Nanobody recognition of a DUF4333 domain-containing protein

An aspartate in a loop near the end of the chain marked one edge of the site on the target, a DUF4333 domain-containing protein from Actinomycetota. The binder was a 125-residue nanobody. All structures and binding outcomes described here were computed, and none was measured.

Target sequence: MRRIAAATMLAVMPLFTLTGCTGSVPKNEVETQIADQLEAQVGQRPDSIECPGDLEAKEGATMRCTLSAGDTKYGVDVQVTKAEGGKAEFDIQVDDAPMN

Starting nanobody: QVQLVETGGGLVQTGGSLRLSCKASGRGFSGRAMGWFRQAPGKERDFVAKIIIIFGTTTYADSVKGRFTISRDNASNMVYLLMNNLKPEDTAVYYCAAARFGVKPGESESDYDYWGQGTQVTVSS

Computed backbone of the complex, before any changes:
Amino acid sequence: MRRIAAATMLAVMPLFTLTGCTGSVPKNEVETQIADQLEAQVGQRPDSIECPGDLEAKEGATMRCTLSAGDTKYGVDVQVTKAEGGKAEFDIQVDDAPMN
Amino acid sequence: QVQLVETGGGLVQTGGSLRLSCKASGRGFSGRAMGWFRQAPGKERDFVAKIIIIFGTTTYADSVKGRFTISRDNASNMVYLLMNNLKPEDTAVYYCAAARFGVKPGESESDYDYWGQGTQVTVSS
């Protein structure tokens, strides 16, 4: 009488999400930082900043947002200048002429 | 990389009027303050007026309040200085200036990084 003990080895593979390796700046954070930079520059906040979505945390990534000041709207170009560890520094440039 | 060019200086009689123009070219000036400074012979550059471009908010030196008006034409990227009731002490080279983004500009020339070449205004007695 020989009992063969089969050791069943359960291989648990860790799930890796690739989304954790590439970061973005949330839409509301981008909007807040644009308003903060303008207030610091000129002493006034815009009525609103509207961005189309999250900003990719990658050097050279760009996005176009809209600034509202009273009845006037300006386009705002955003460009990431430095990105590390899912964080980004970016510059903003307001259009030289209003959208409307 | 902002370039500024002033025009409209000249000779005018006391009590007269003159409009200076500043053409801005390049990019990134709309999110800034722009202003006018003046320099009489042998003096430092003095603040005259500033405008916050996107808000239209204006600030004036006390010596020019009620006589001078700063304005912007958004469609043409122009800043103007309308000078009324001119006096001999208004005689100076007038400079257009633009602030660097990221620092709230005051009335000091050190708050402004971009400058035009200047235009002479002479007010005769």
């Amino acid at each position: 009488m020989r009992r063969i003990a089969a050791a069943t080895m359960l291989a648990v593979m860790p799930l890796f999400t690739l989304t954790g390796c590439t970061g973005s700046v949330p839409k509301n954070e981008v909007e807040t930082q644009i308003a903060d930079q303008l207030e610091a520059q000129v002493g006034q906040r815009p009525d609103s900043i509207e961005c189309p979505g999250d900003l990719e945390a990658k050097e050279g990534a760009t996005m176009r947002c809209t600034l509202s000041a009273g009845d006037t709207k300006y386009g705002v170009d955003v460009q990431v200048t430095k990105a590390e560890g899912g964080k980004a520094e970016f510059d903003i440039q307001v259009d030289d002429a209003p959208m409307n | 990389q902002v370039q500024l060019v002033e025009t409209g200086g000249g000779l005018v009689q006391t009590g007269g009027s003159l409009r200076l123009s500043c053409k801005a070219s390049g990019r990134g000036f709309s999110g800034r303050a722009m202003g006018w400074f003046r320099q009489a012979p042998g003096k430092e550059r003095d603040f005259v007026a500033k405008i916050i471009i996107i808000f239209g908010t204006t600030t004036y030196a006390d010596s020019v309040k009620g006589r001078f008006t700063i304005s912007r034409d958004n469609a043409s990227n122009m800043v103007y200085l309308l000078m009324n009731n001119l006096k001999p002490e208004d005689t100076a080279v007038y400079y257009c200036a633009a602030a660097r983004f990221g620092v709230k500009p005051g009335e000091s020339e050190s708050d402004y990084d971009y400058w035009g070449q200047g235009t002479q205004v002479t007010v005769s007695s």

Numbering ran sequentially along each chain, without an antibody scheme. At the start, the nanobody's CDR1 loop lay against that aspartate, target Asp96. CDR2 covered a largely nonpolar patch around target Val42, Pro46, Leu67 and Tyr74, while CDR3 met helical Gln41. Each variant was made from, and compared with, the best design so far, called the incumbent. Replaced residues always belonged to the binder, and the partners named for them belonged to the target.

1. S30Y+F101S altered CDR1 and CDR3. Ser30 had packed against Val94 and Asp96 and hydrogen-bonded to the backbone of Asp95 and Asp96; Phe101 had rested on Gln37, Gln41 and Ile92. When both were replaced, the predicted complex was about as tight as before, and the incumbent stayed. Tyr30 only leaned on Asp96, and Ser101 found no lasting partner, suggesting that neither original side chain was essential.

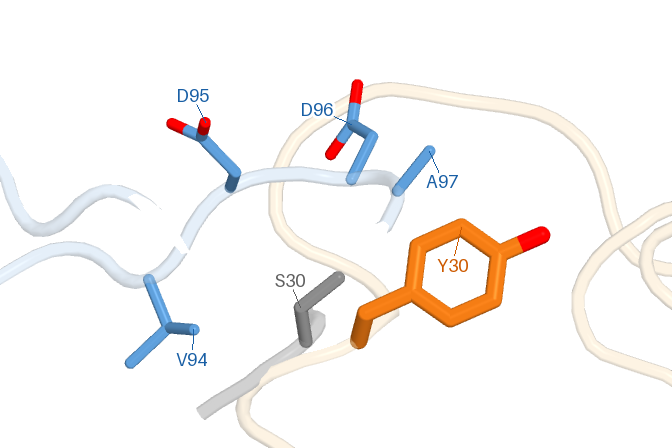
S30Y beside target Val94 to Ala97, with the old side chain gray, the new one orange and the target blue. Here and below, any dashes link polar atoms that lie close in one sampled model; only those that persist from model to model count as bonds in the text.

2. G28K+I54V+R100S touched all three loops. Gly28 had grazed Gln93 and Asp96, Ile54 had nestled against Leu67, Tyr74 and Val94, and Arg100 had lacked a steady partner. As far as predicted binding went, the set was detrimental. No reliable placement emerged. Valine, one carbon shorter, may have underfilled the nonpolar patch, though its effect was not isolated.

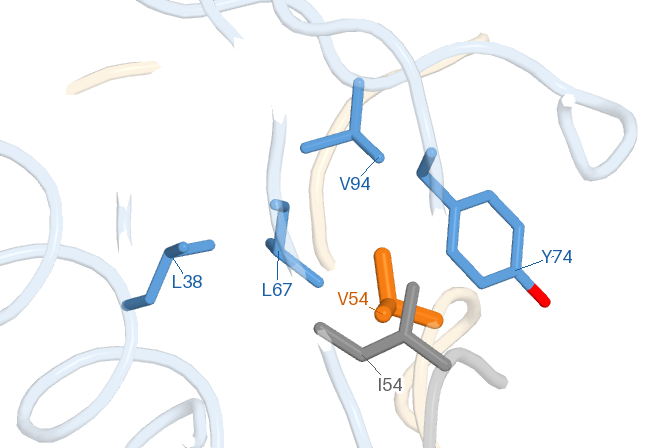
I54V among target Leu38, Leu67, Tyr74 and Val94.

3. G26T+I53H+F55W+K104L included a larger ring in CDR2. Phe55 had lain on Val42, Gln44, Arg45, Pro46 and Ala69, and Lys104 had shared a backbone hydrogen bond with Gln41. Gly26 and Ile53 had brushed Asp96 and Tyr74, respectively. The combination was unfavorable for predicted binding, and its position on the target was uncertain. Tryptophan was perhaps too broad for the phenyl ring's seat.

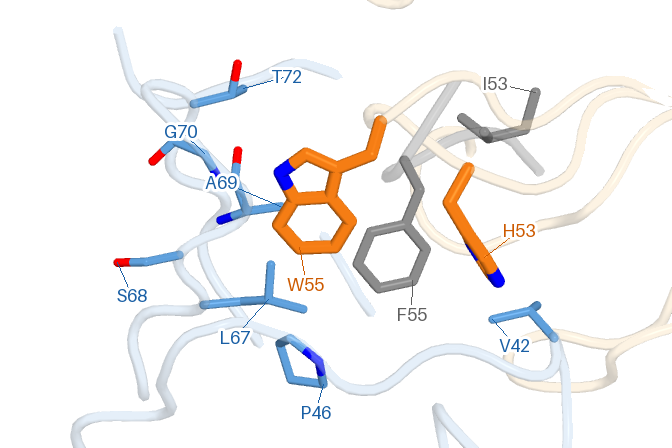
F55W and I53H overlaid on the earlier pose, near target Val42, Pro46, Leu67 and Ala69.

4. G31Q+F55N+K104L replaced the same ring and lysine, along with Gly31, which had lightly met Gln41, Val42 and Val94. With these applied, modelled binding went down, and the variant could not be placed with confidence. A small polar amide would plausibly have covered Val42 and Pro46 less well than a phenyl ring.

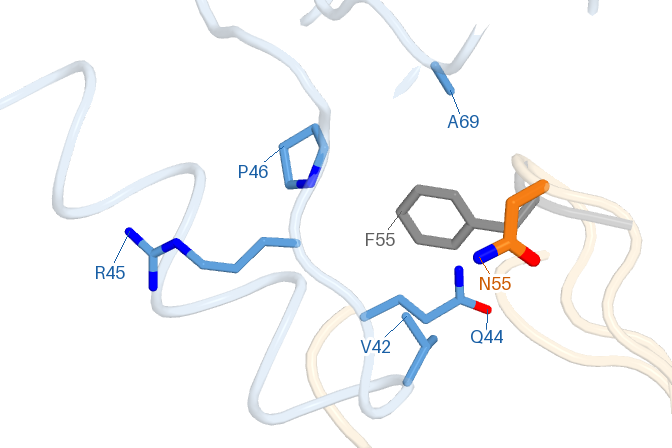
F55N overlaid on the earlier pose, near target Val42, Gln44, Pro46 and Ala69.

5. R32F+T57I+V103P+K104G changed Thr57, a CDR2 hydrogen-bond partner of Gln44, and both Val103 and Lys104 beside Gln41. Arg32 had made no sustained contact. The variant was predicted to bind less avidly than the incumbent and had no dependable pose. Isoleucine lacked threonine's hydroxyl, and proline beside glycine could have reshaped CDR3; either might have contributed.

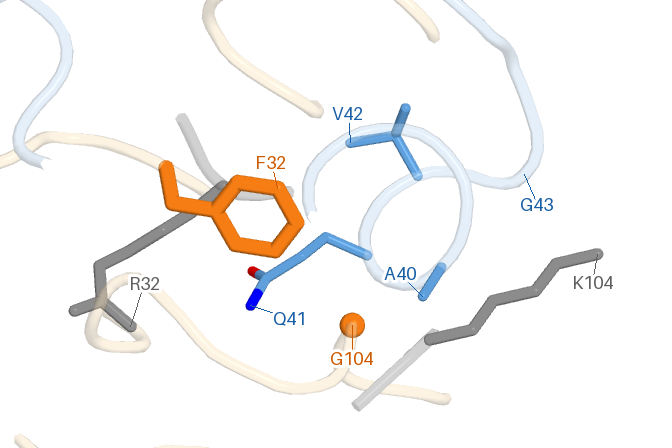
K104G and R32F near target Ala40, Gln41, Val42 and Gly43.

6. F55R+F101L removed two aromatic rings, one over Val42 and Pro46, the other against Gln37, Gln41 and Ile92. Computed binding trailed that of the incumbent, with no clear docking arrangement. Since Phe101 had proved dispensable in variant 1, the likelier cause was a flexible, charged arginine on the nonpolar surface.

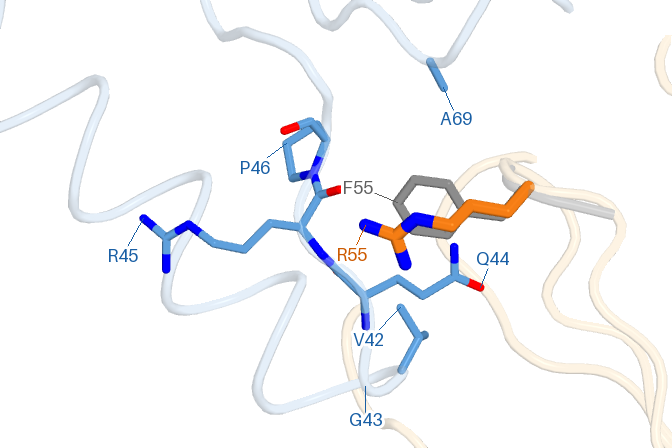
F55R overlaid on the earlier pose, near target Val42, Arg45, Pro46 and Ala69.

7. S30G+R32L+F101K removed the serine beside Asp96, the unengaged Arg32 and the ring against Gln41 and Ile92. When these were introduced, the predicted complex was tighter, and the variant became the incumbent. Gly30 hydrogen-bonded to Asp96 through its backbone, Leu32 grazed Gln41 and Val42, and Lys101 bonded to the Ile92 backbone. A polar group may have suited that exposed strand, but the three contributions were inseparable.

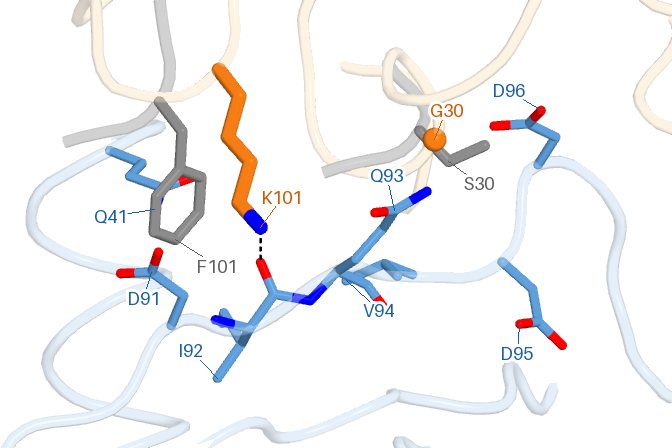
F101K and S30G near target Gln41, Ile92, Val94 and Asp96.

8. G28Y+G30K+P105Y added side chains to Gly28, which had skimmed Gln93 and Asp96, and Gly30, which had bonded to Asp96. Pro105 in CDR3 had lightly touched Gln41 and Val42. For modelled binding, the set was detrimental. Lys30 kept the backbone bond, packed against Gln93 and Asp96 and formed a salt bridge with Asp77. However, neither tyrosine held a contact, and binder Lys104 no longer packed on Gln41. The new charge pair apparently did not compensate.

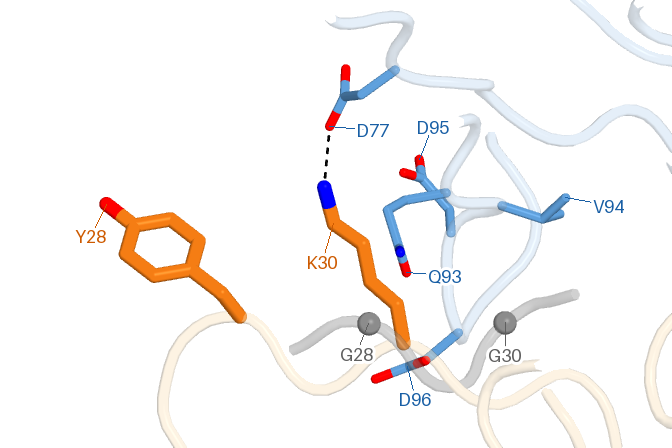
G30K and G28Y near target Asp77, Gln93 and Asp96, with the old binder laid onto the new pose.

9. I52Q+I54F+F55I rebuilt the nonpolar face of CDR2, where Ile52 had met Val42, Ile54 had met Leu67 and Tyr74, and Phe55 had spanned Val42 to Ala69. The combination was strongly unfavorable for predicted binding and yielded no trustworthy pose. Swapping ring and branched chain preserved their hydrophobicity, so shape probably mattered, although polar Gln52 could also have been responsible.

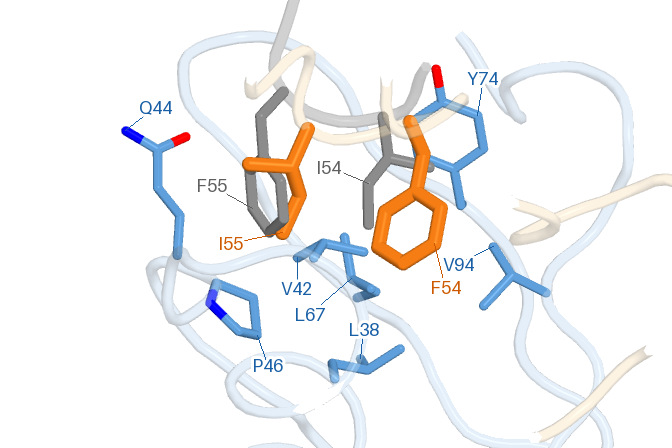
I54F and F55I among target Leu38, Val42, Pro46, Leu67 and Tyr74.

10. F55Y+D113G added a hydroxyl to the ring over Val42 and Pro46 and removed a CDR3 aspartate with no steady partner. With this pair applied, computed binding went up, and both replacements were carried forward. Tyr55 retained the ring's packing and hydrogen-bonded to the Gln44 backbone; Gly113 stayed unengaged, and binder Lys104 lost its packing on Gln41. The added bond may have helped, but so might an indirect effect of Gly113.

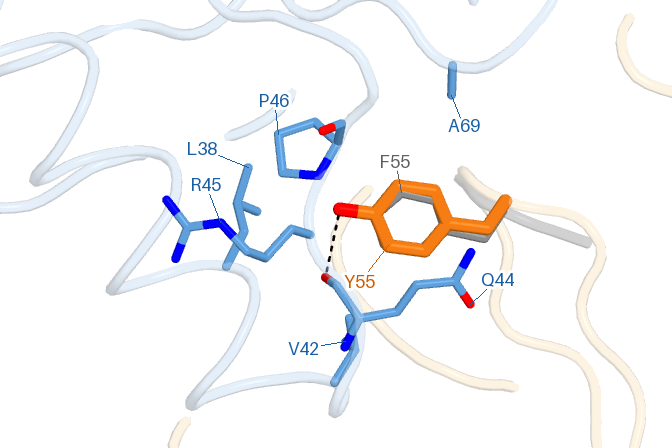
F55Y against target Val42, Gln44, Arg45, Pro46 and Ala69.

11. G28P+I52G+Y55R+K104G replaced Gly28, by then backbone-bonded to Asp96, Ile52 and Tyr55 on Val42, and Lys104, which lay against Gly43. The variant was expected to bind far less avidly than the incumbent, and no convincing complex was found. Proline had no backbone NH to donate, and CDR2 had lost much of its nonpolar surface, both plausible costs.

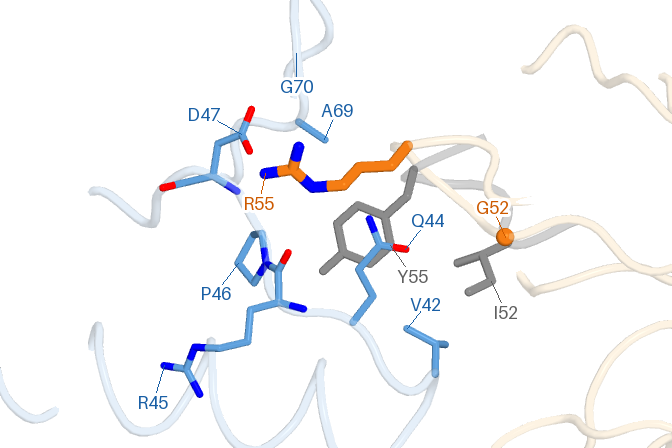
Y55R and I52G overlaid on the earlier pose, near target Val42, Gln44, Pro46 and Asp47.

12. G30S+L32Y+T57R altered Gly30 at Asp96, Leu32 at the fringe of Gln41, and Thr57, the partner of Gln44. Predicted binding fell far behind that of the incumbent, and the pose was unresolved. Serine had been accommodated in the starting design, so the bulk of Tyr32 or loss of the Thr57 hydroxyl seemed likelier causes.

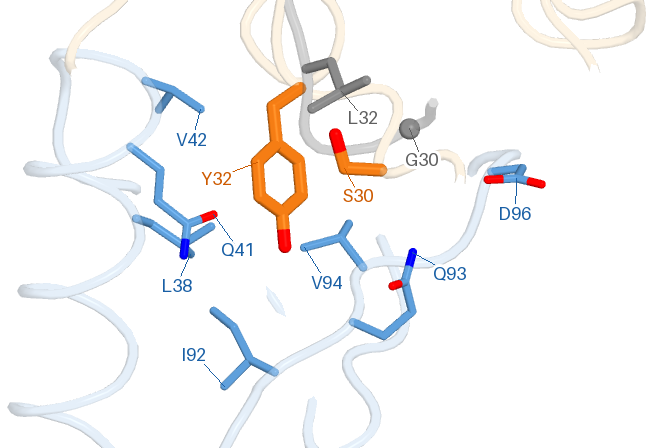
L32Y and G30S near target Gln41, Val42, Val94 and Asp96.

13. G30R+L32K+G102A+V103I replaced the Asp96-bonded Gly30 and three residues that had only brushed Gln41. When they were introduced, the modelled complex was much weaker. Arg30 formed a salt bridge with Asp96, but binder Gly28 and Phe29 lost their backbone bonds to it, and the other new residues touched little or nothing. One exposed ion pair was probably a poor trade for that backbone grip.

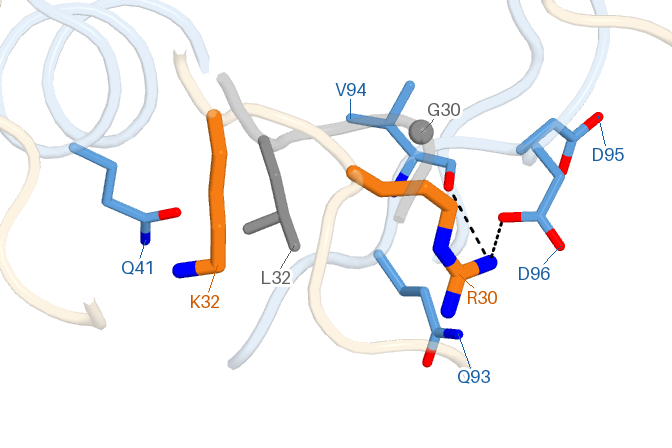
G30R and L32K near target Gln41, Gln93, Val94 and Asp96.

14. G30S+Y55G+K104G changed the glycine at Asp96, the ring spanning Val42 to Ala69, and the lysine against Gly43. As far as computed binding went, the set was severely detrimental, leaving no credible placement. Removing the whole side chain at 55 presumably uncovered the nonpolar surface beneath it.

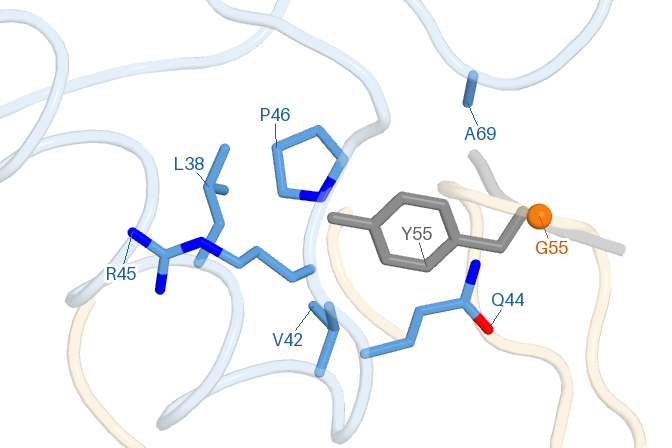
Y55G beside target Leu38, Val42, Gln44, Pro46 and Ala69.

15. G31N+I53W+Y55F+K104G replaced Gly31, which had grazed Gln41, Val42 and Val94, and Ile53, which had grazed Tyr74. It also removed the Tyr55 hydroxyl at Gln44 and the lysine at Gly43. The combination was favorable for predicted binding and became the incumbent. Asn31 hydrogen-bonded to Gln41, Gln93 and the backbone of Ile92 and Val94, while Trp53 bonded to the Asp96 backbone. Phe55 and binder Ile54 both reached Leu38, and Gly104 merely skimmed the helix. An amide, both donor and acceptor, seemed well suited to bridging helix and strand, though no replacement was tested alone.

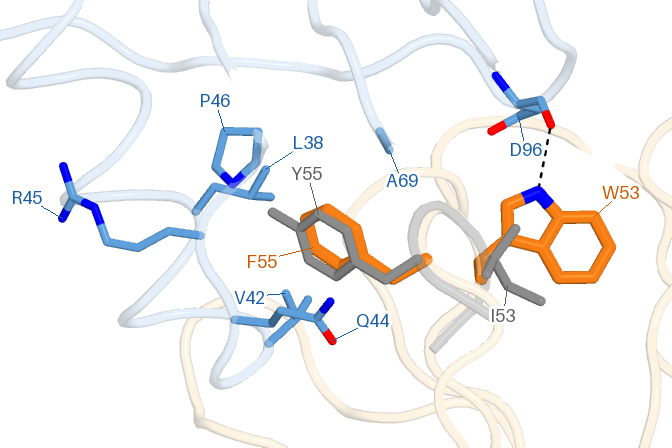
Y55F and I53W near target Leu38, Val42, Pro46 and Asp96.

16. R27M+G30F+I54L altered Arg27, which had brushed Asp96, Gly30, which had bonded to it, and Ile54, seated among Leu38, Leu67, Tyr74 and Val94. With these applied, predicted binding went down sharply, and no pose was reliable. Leucine's different branching may have spoiled the fit, or a ring at 30 may have crowded the remodelled CDR1.

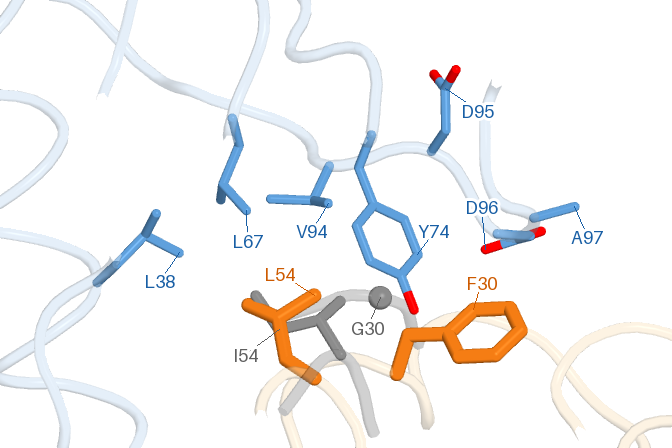
I54L and G30F near target Leu38, Leu67, Tyr74, Val94 and Asp96.

17. G28Y+G30Y+I54T+F55Y replaced both glycines bonded to Asp96 and both CDR2 residues that met Leu38. The variant was predicted to bind far less avidly than the incumbent and could not be confidently positioned. Tyr30 and Tyr55 had each been tolerated earlier, so suspicion fell more on Tyr28 and on a small polar threonine in the nonpolar patch.

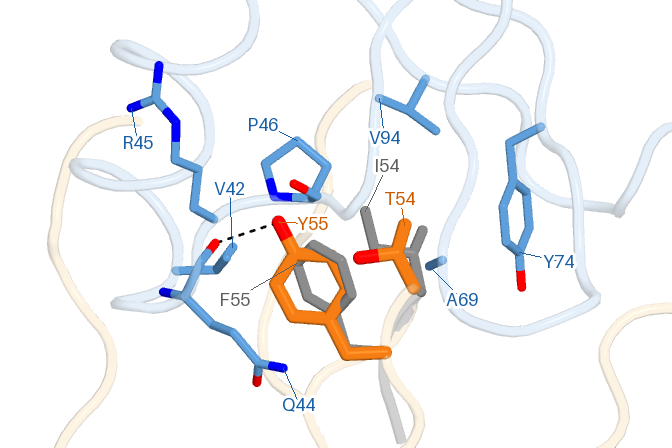
F55Y and I54T near target Val42, Gln44, Pro46, Tyr74 and Val94.

18. G30S+N31G+G104F+G113D changed Gly30 at Asp96, the bridging Asn31, Gly104 beside Ala40 and Gln41, and the unengaged Gly113. Modelled binding trailed that of the incumbent by a wide margin. Ser30 bonded to Val94, Asp95 and Asp96, and Phe104 packed along Gln41 to Gly43, while Asp113 found no partner. Gly31 barely reached the target, and binder Pro105 lost its packing on Val42. The additions apparently could not make up for the asparagine network.

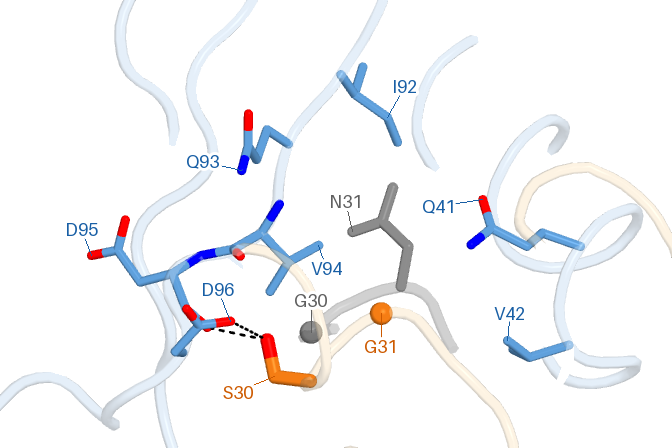
N31G and G30S near target Gln41, Ile92, Gln93, Val94 and Asp96.

19. G28N+N31F+G102A replaced Gly28 at Asp96, Asn31 between Gln41 and the strand, and Gly102, which had no steady partner. When they were introduced, the computed complex was much weaker. Asn28 bonded to Gln93 and Asp96, and Ala102 and binder Leu32 packed on the helix. Phe31, however, only grazed Asp96, while binder Ile54 lost Leu38 and Pro105 lost Val42. The ring could not reproduce the amide's bonds, and the interface probably shifted as a result.

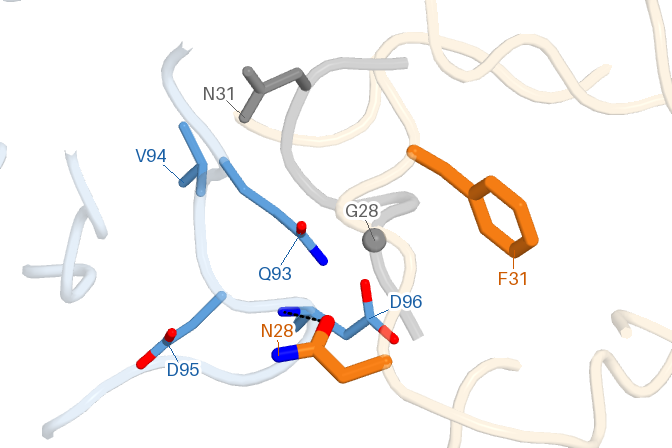
N31F and G28N near target Gln93 to Asp96, with the old binder laid onto the new pose.

The best design overall was variant 15, which differed from the start by S30G+G31N+R32L+I53W+F101K+K104G+D113G. It was predicted to bind far better than the starting nanobody, although confidence in its interface was only moderate.

Final nanobody: QVQLVETGGGLVQTGGSLRLSCKASGRGFGNLAMGWFRQAPGKERDFVAKIIWIFGTTTYADSVKGRFTISRDNASNMVYLLMNNLKPEDTAVYYCAAARKGVGPGESESDYGYWGQGTQVTVSS

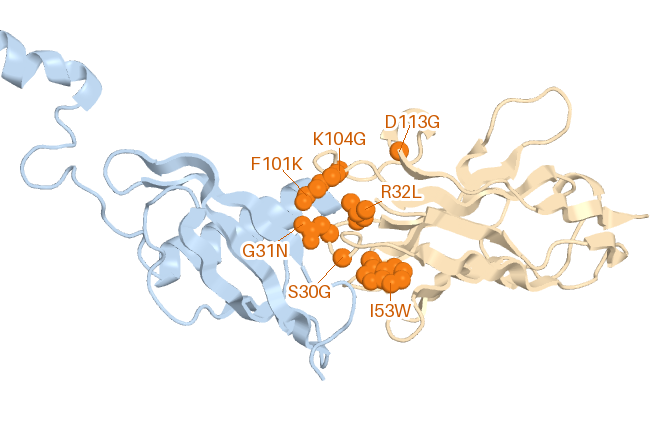
The final complex, with the target pale blue, the binder pale orange and side chains differing from the start as orange spheres.

The predictions favored a binder with a polar grip in CDR1 and a fitted nonpolar face in CDR2. Target Asp96 was best held by the backbone of binder Gly28, Phe29 and Gly30, with Trp53 bonding to the aspartate's own backbone. Asparagine at binder position 31 linked target Gln41 to the Ile92 to Val94 strand, and binder Lys101 added a bond to target Gln93. In CDR2, the favored residues were isoleucine at 52 on target Val42, isoleucine at 54 against target Leu38, Leu67, Tyr74 and Val94, phenylalanine or tyrosine at 55 over target Val42 and Pro46, and threonine at 57 beside target Gln44.

Because replacements always came in groups, the warnings were inferences. Predicted binding fell in every variant that replaced binder Gly28, Asn31, Ile52, Ile54 or Thr57, or that put anything other than phenylalanine or tyrosine at 55. Salt bridges from position 30 brought no net gain. The predictions thus argued against trading the backbone grip, the bridging amide or the CDR2 fit for extra charge or bulk.